Researcher: The target is shikimate kinase from Bacteroidota: MKIHFALTGFMGSGKTTIGKIIAQKSNVPFIDLDEYIEQRENKTINEIFLNGENYFRALETRYLKEILETPQSTVIALGGGTVCFNNNLQLIRQHAWLIALLPEITILTERLWKEKDKRPLLKNITSKDELAAFIEKKLKERMPFYMQADWIVS

The starting minibinder is: MRRRRRRRRRREVEVEILRERGGRRRREREVVELEYDEDDDVTEEDLKKAAKLAIAKQEFRARGAGRSSLPEFLLLLFLLFGDRRRRR

Computed backbone of the complex, before any changes:
């Protein structure tokens, strides 16, 4: 039974922004999965990653399942890589409508350029052209998973 | 020191939806009031997407989710967004 609304997409796609608005309008809880993990672990995502990515991904799947198995309808903003690991995509689609937000790469580039200094992965990028190439490479790796969403919004 | 108040902005967002009336599809305008944190970087395109997804979620819930869920939800999304990459 699909009672949740889950948003996936690359960083800068609007998952959290759009998800908050949908949840507010629908009068249901909004959950950002990364923030949920941080609150439950009382650690930042970066601190959790000190124990390795496999450790983080196990926690991610555990908390994802916890949220999805609640009987309360929620809107969930997933991490950018959540759908790519641990068969999470199938788990999500069993409990939620999965919507992928895939704006044009030029839009992603403009948004992430404004936030460049706030994101560790982007600090060393010195031009918009370099940023667009980085986004294109990472998006290409993840696209096979995003394309498995129930609906794709561009 | 910490911020004590979240400032909120309200917008009326007009979207077009294809609806079937008497067996014929018609473009109808629907106005949705959305509320969001002023500090969030919210674009006009974000607002349009959020409005359409909110309509789809609300209308799907009203129809009794879980009866014939996937085709009806996809139809609502098609009526709101038009041709999407899932249509084959």
């Amino acid at each position: 039974m699909k009672i949740h609304f889950a948003l996936t997409g690359f960083m800068g796609s609007g998952k959290t922004t759009i998800g908050k608005i949908i949840a507010q309008k629908s009068n249901v809880p909004f959950i950002d999965l990364d923030e949920y993990i941080e609150q439950r672990e009382n650690k930042t995502i970066n601190e959790i990653f000190l124990n390795g990515e496999n450790y983080f991904r196990a926690l991610e799947t555990r908390y994802l399942k916890e949220i999805l198995e609640t009987p309360q309808s929620t809107v969930i903003a997933l991490g950018g890589g959540t759908v790519c690991f641990n068969n999470n995509l199938q788990l999500i689609r069993q409990h939620a409508w999965l919507i992928a937000l895939l704006p044009e790469i030029t839009i992603l580039t403009e948004r992430l350029w404004k936030e460049k200094d706030k994101r560790p992965l982007l600090k060393n990028i010195t031009s918009k052209d370099e940023l667009a190439a980085f986004i294109e490479k990472k998006l290409k790796e993840r696209m096979p998973f995003y394309m498995q969403a129930d609906w794709i919004v561009s | 020191m910490r911020r004590r108040r979240r400032r909120r902005r309200r917008r009326e967002v007009e979207v077009e939806i294809l609806r079937e009336r008497g067996g014929r599809r018609r473009r109808e305008r629907e106005v949705v009031e959305l509320e969001y944190d002023e500090d969030d970087d919210v674009t006009e395109e974000d607002l349009k997407k959020a409005a359409k997804l909110a309509i789809a979620k609300q209308e799907f819930r009203a129809r009794g989710a879980g009866r014939s869920s996937l085709p009806e939800f996809l139809l609502l999304l098609f009526l709101l967004f038009g041709d999407r990459r899932r249509r084959r």

Modeller: Every structure and binding outcome here is a computed prediction, with nothing measured experimentally.

Researcher: The first step combines binder mutations Y36H, L47F, L70K and L77E. Strand residue Y36 rests on target I21, which L47 grazes, while L70 and L77 in the second helix cover target W97 and W151. How do you classify the variant?

Modeller: Strongly affinity-reducing in the prediction, with no reliable pose. Charges facing tryptophans plausibly spoil a hydrophobic patch, though no mutation is isolated. The starting design remains our template.

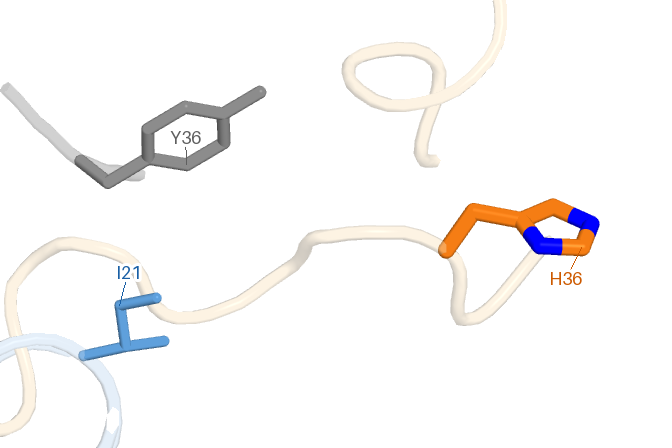
Y36H beside target I21, with the old side chain gray, the new one orange and the target blue. Here and below, any dashes link polar atoms that lie close in one sampled model; the text counts only contacts that most of the models share.

Researcher: R2S changes a loop residue with no lasting target contact. Before I order it, does it hurt binding?

Modeller: Yes, predicted binding suffers, so we keep arginine. Serine makes no stable contact either, and the contacts leave the loss unexplained.

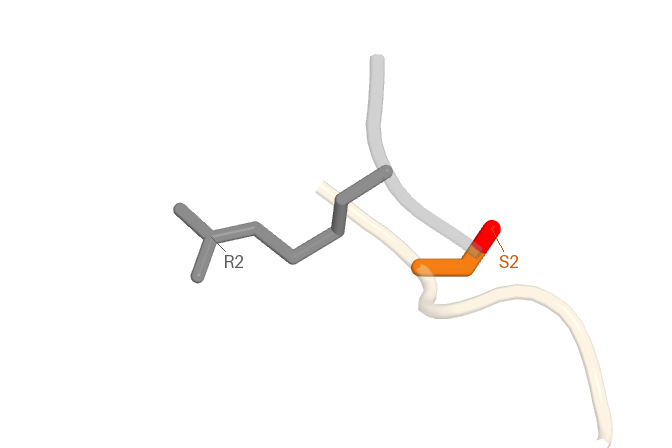
R2S, with no target residue near enough to draw.

Researcher: D46, in the first helix, lies against target I18 and forms a salt bridge with target R111. Does D46A sacrifice binding strength?

Modeller: Yes, predicted strength falls sharply and the pose becomes uncertain. Alanine cannot pair with arginine, so the salt bridge probably anchors this helix. D46 stays.

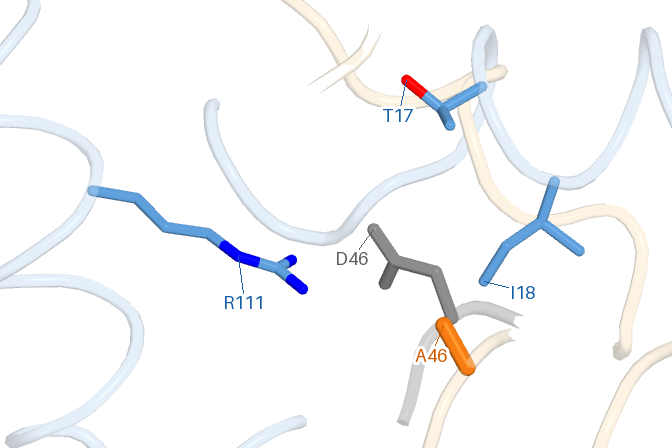
D46A near target T17, I18 and R111.

Researcher: Classify R8K, E35I, F73H and R84N together. R8 hydrogen-bonds to target Q24, E35 brushes target I21 and Q24, F73 sits on target F5, W97 and I99, and R84 is free.

Modeller: Neutral in the prediction, so the template stands. K8 loses the hydrogen bond, I35 meets Q24, and H73 retains only W97. Binder K57 and F60 gain target V75 and F5, which may compensate.

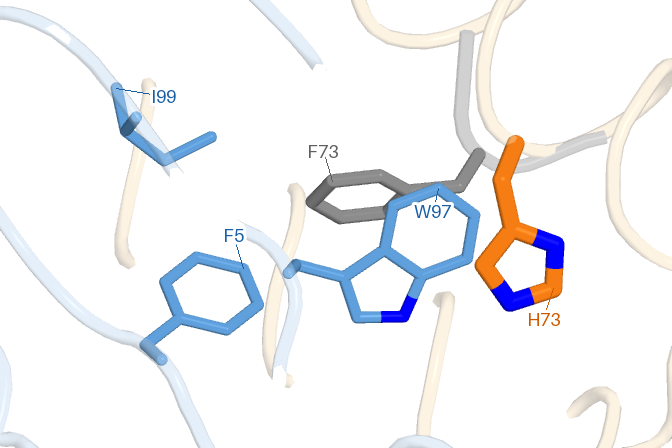
F73H with target F5, W97 and I99.

Researcher: Would A65W, L70W, L77V and F78W hurt? Loop residue A65 has no steady partner, L70 touches target W97, and L77 and, faintly, F78 touch target W151.

Modeller: Yes, predicted binding suffers badly, with no dependable pose, and we discard them. The added tryptophans may crowd the interface, or valine may weaken the helix.

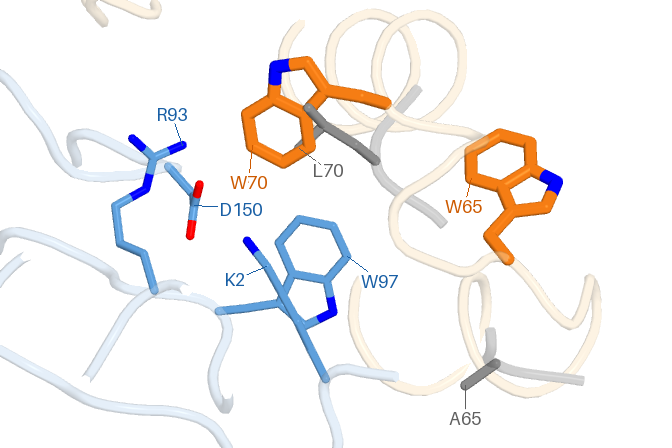
L70W and A65W near target K2, R93, W97 and D150.

Researcher: Binder E33 makes a backbone hydrogen bond to target K25, and loop residue V42 leans on target T17. Do E33T and V42P sacrifice strength?

Modeller: Yes, the predicted loss is large, so neither is kept. No convincing pose emerges. Proline could distort the loop leading toward D46, but threonine may share the blame.

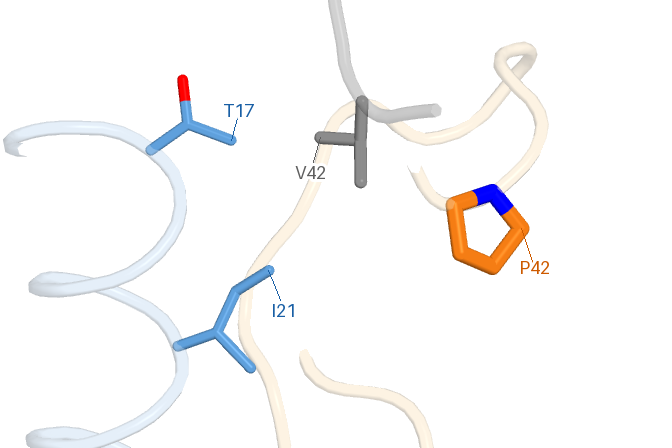
V42P beside target T17 and I21.

Researcher: Classify F73L with F81I. In the second helix, F73 covers target F5, W97 and I99, and F81 covers target W151 and V153.

Modeller: Predicted to be strongly affinity-reducing, without a settled pose. Smaller aliphatic side chains probably cover this broad surface less well than rings. Both phenylalanines stay.

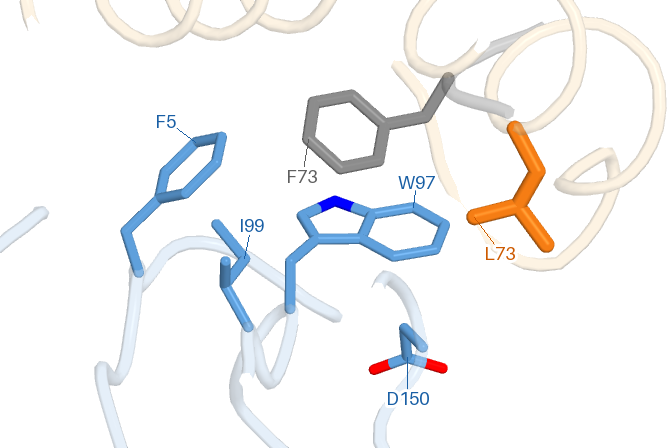
F73L among target F5, W97, I99 and D150.

Researcher: Before I order E35F, D46E, R84W and R86W, do they hurt? D46 pairs with target R111, E35 skims target I21 and Q24, R86 skims target M147, and R84 has no partner.

Modeller: Yes, predicted binding suffers greatly, and the template holds. No pose is trustworthy. Glutamate preserves the charge but may misplace it, and the new aromatics could equally be responsible.

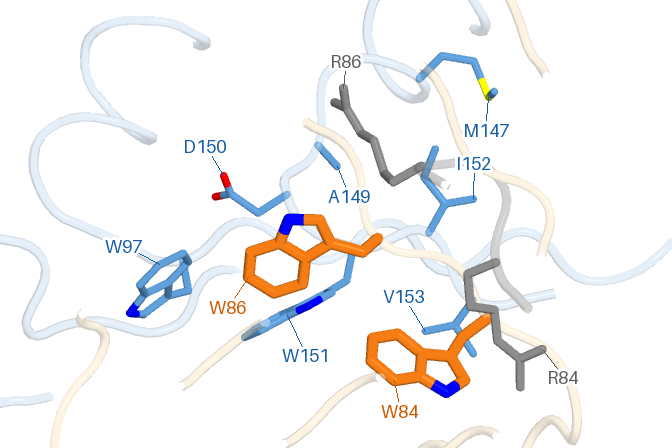
R86W and R84W near target W97, M147 and the stretch from A149 to V153.

Researcher: Do R8K, D41M, K49Q and F60M sacrifice strength? R8 bonds to target Q24, and D41 grazes target T17 and K114. In the first helix, K49 lies along target I18 and V153, and F60 meets target W97.

Modeller: Yes, heavily in the prediction, which finds no clear pose, so we drop them. R8K appeared in a neutral variant, making the others likelier causes.

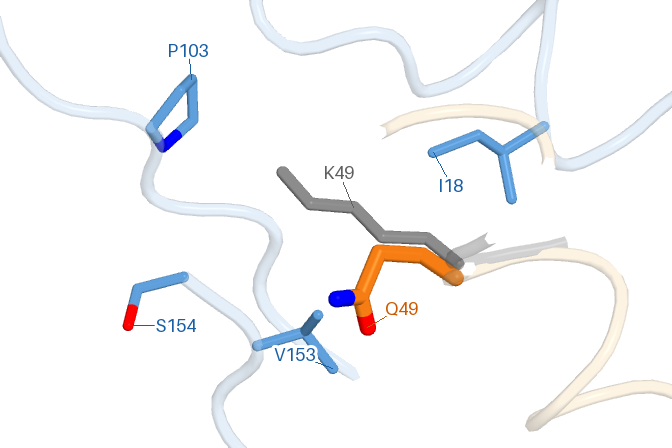
K49Q with target I18, P103, V153 and S154.

Researcher: Classify L77M alone. That second-helix leucine rests on target W151.

Modeller: Predicted to be affinity-enhancing, and it becomes the template. Methionine still touches W151, and its flexible, nonpolar chain may let the helices settle better. Binder F73 exchanges target F5 for D150, A56 picks up F5, and K57 leaves target S26 and bonds to the backbone of target I3.

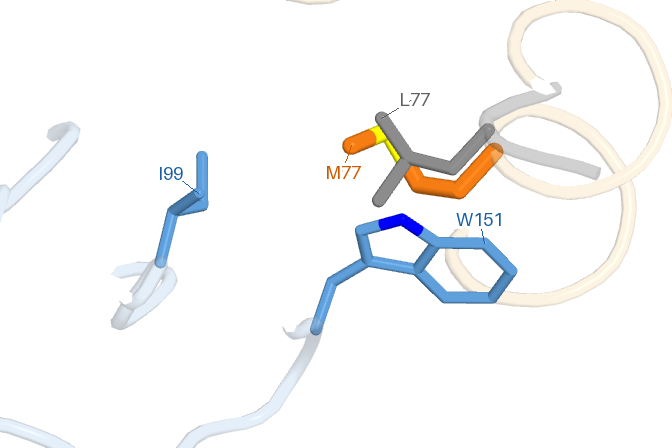
L77M beside target I99 and W151.

Researcher: Would Q58E with F73M hurt? First-helix Q58 hydrogen-bonds to the backbone of target K25, and F73 now touches target W97, D150 and W151.

Modeller: Yes, predicted binding suffers, so neither carries forward. E58 loses its contact, and both M73 and binder F81 part from W151. Poorer coverage of that tryptophan may be the cost.

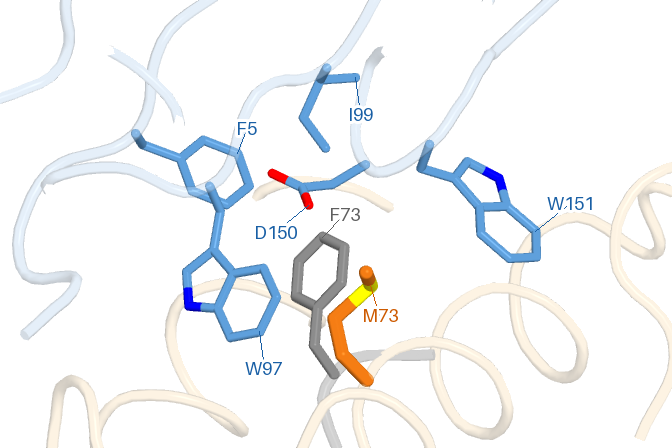
F73M among target F5, W97, I99, D150 and W151.

Researcher: Do E33Q and K57L sacrifice strength? E33 has its backbone bond to target K25. First-helix K57 touches target F5 and I22 and hydrogen-bonds to target S73 and the I3 backbone.

Modeller: No, predicted strength improves, and both join the template. Q33 keeps the backbone bond, L57 nestles against F5, I22 and target S26, and binder R8 and E35 bond to target Q24. Leucine plausibly suits this greasy site better than a charge, though Q33 may contribute.

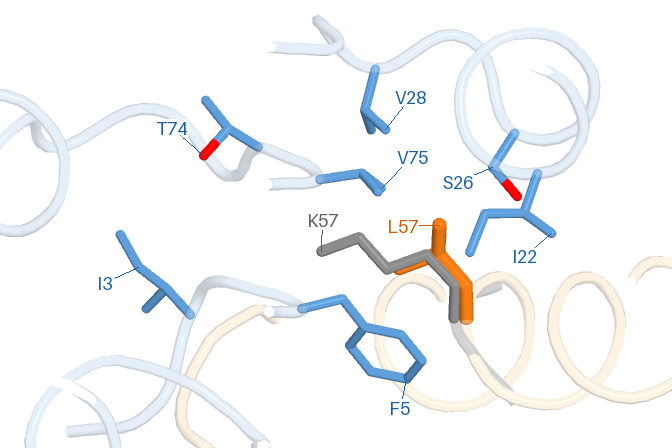
K57L with target I3, F5, I22, S26, V28, T74 and V75.

Researcher: Classify R8H, L34F, F81Q and R85F. R8 bonds to target Q24, strand residue L34 lies on target I21 and K25, F81 covers target W151 and V153, and R85 is free.

Modeller: Strongly affinity-reducing by prediction, with no credible pose, so the template is unchanged. Polar glutamine seems ill suited to F81's hydrophobic partners, but the causes are entangled.

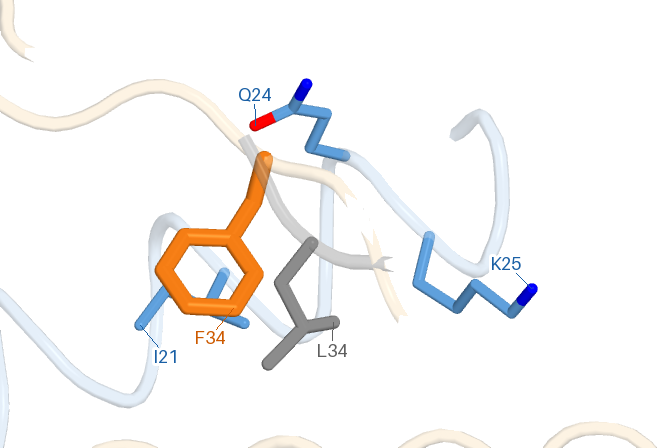
L34F near target I21, Q24 and K25.

Researcher: Would L34F hurt if paired only with L47F? L34 contacts target I21 and K25, while first-helix L47 hardly reaches I21.

Modeller: Yes, predicted binding drops steeply, and both leucines stay. Both rings reach I21, but binder Y36 loses it, Q33 loses its bond to K25, and L57 leaves target I22. The extra bulk seems to displace existing contacts.

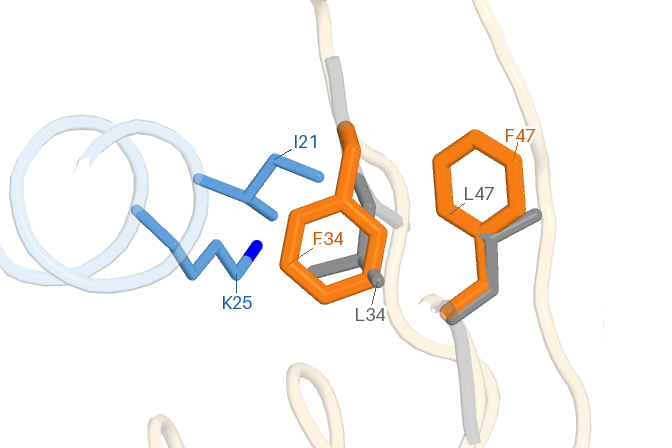
L34F and L47F around target I21 and K25.

Researcher: Do R61A and R85I sacrifice strength? First-helix R61 bonds to the backbone of target S26 and touches target V28, while loop residue R85 has no regular partner.

Modeller: Yes, a great deal in the prediction, so we keep both arginines. A61 loses its contacts, and although I85 reaches target W151, binder A54 and L57 slip off target I22. R61 may hold the helix in place, though it is not changed alone.

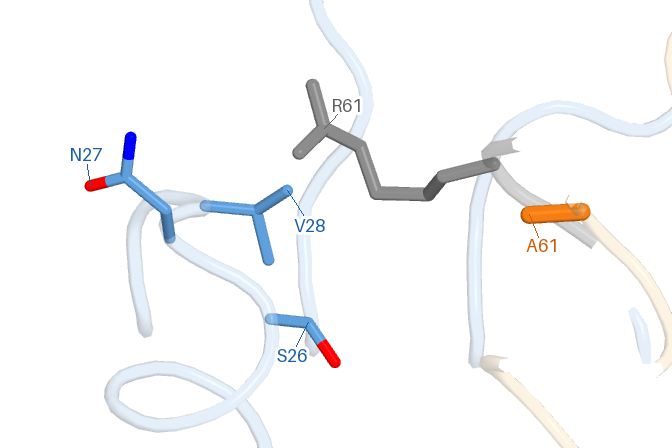
R61A beside target S26, N27 and V28.

Researcher: Classify A54S with Q58A. In the first helix, A54 sits against target I22 and K25, and Q58 bonds to the K25 backbone.

Modeller: Predicted neutral, leaving the template as it is. S54 retains only K25, and A58 just brushes target S26. Q58's hydrogen bond therefore looks dispensable.

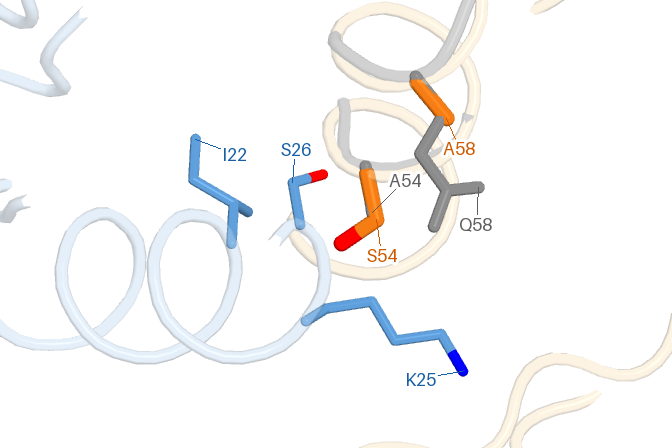
A54S and Q58A with target I22, K25 and S26.

Researcher: Before I order R5G, F60L, A65I and R67P, do they hurt? F60 now rests on target F5 and A65 on target I3, while loop residues R5 and R67 lack steady contacts.

Modeller: No, they are predicted to help, and all are adopted. L60 spans F5 and target W97, I65 makes a backbone hydrogen bond to W97, and P67 lies against target Q94, H95 and A96. G5 stays free. The loop between the helices seems to extend the interface, with proline perhaps stiffening it, but no mutation earns individual credit.

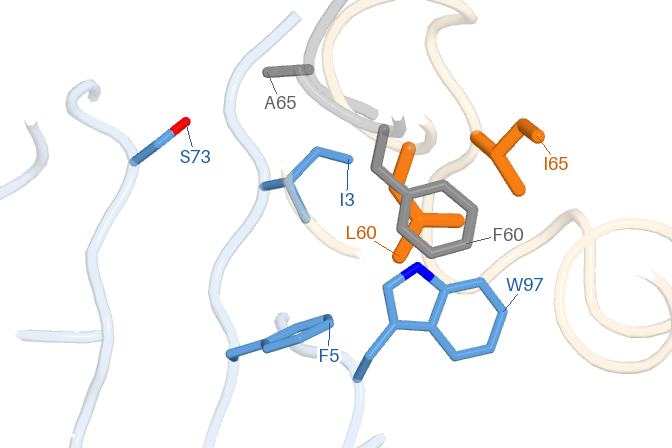
F60L and A65I near target I3, F5, S73 and W97.

Researcher: Which design is best overall?

Modeller: This last template, carrying R5G, E33Q, K57L, F60L, A65I, R67P and L77M. It has a confidently modelled interface and is predicted to bind far better than the start: MRRRGRRRRRREVEVEILRERGGRRRREREVVQLEYDEDDDVTEEDLKKAAKLAIALQELRARGIGPSSLPEFLLLMFLLFGDRRRRR

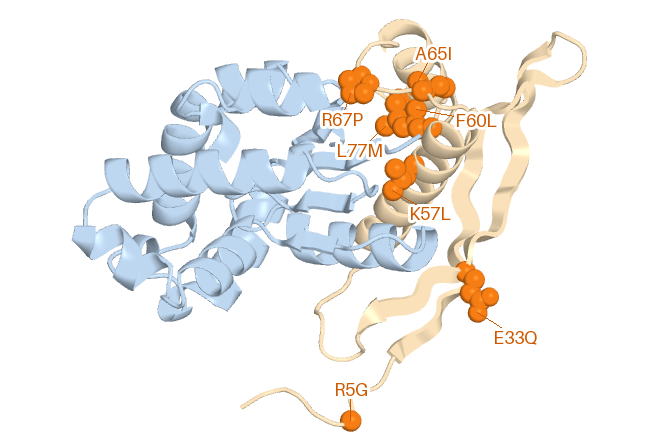
The final complex, with the target pale blue, the binder pale orange and side chains that differ from the start as orange spheres.

Researcher: What does this target want from a binder?

Modeller: The predictions favor broad hydrophobic coverage with polar anchors. Binder L53, L57 and L60 cover the patch around target F5, while L70, F73, L74, M77 and F81 cover target W97 and W151. Flexible methionine suits position 77, and aromatics look safest at 73 and 81. Binder L34, Y36, V42 and A50 surround target I21, and the loop carrying I65 and P67 follows target Q94 to W97.

For anchors, they favor aspartate at binder 46 against target R111, arginine at 61 reaching the target S26 backbone, and a backbone bond from position 33 to target K25. They argue against removing D46 and, less certainly because those mutations come in groups, against extra bulk around target I21 and charged or polar replacements at binder 70, 77 and 81.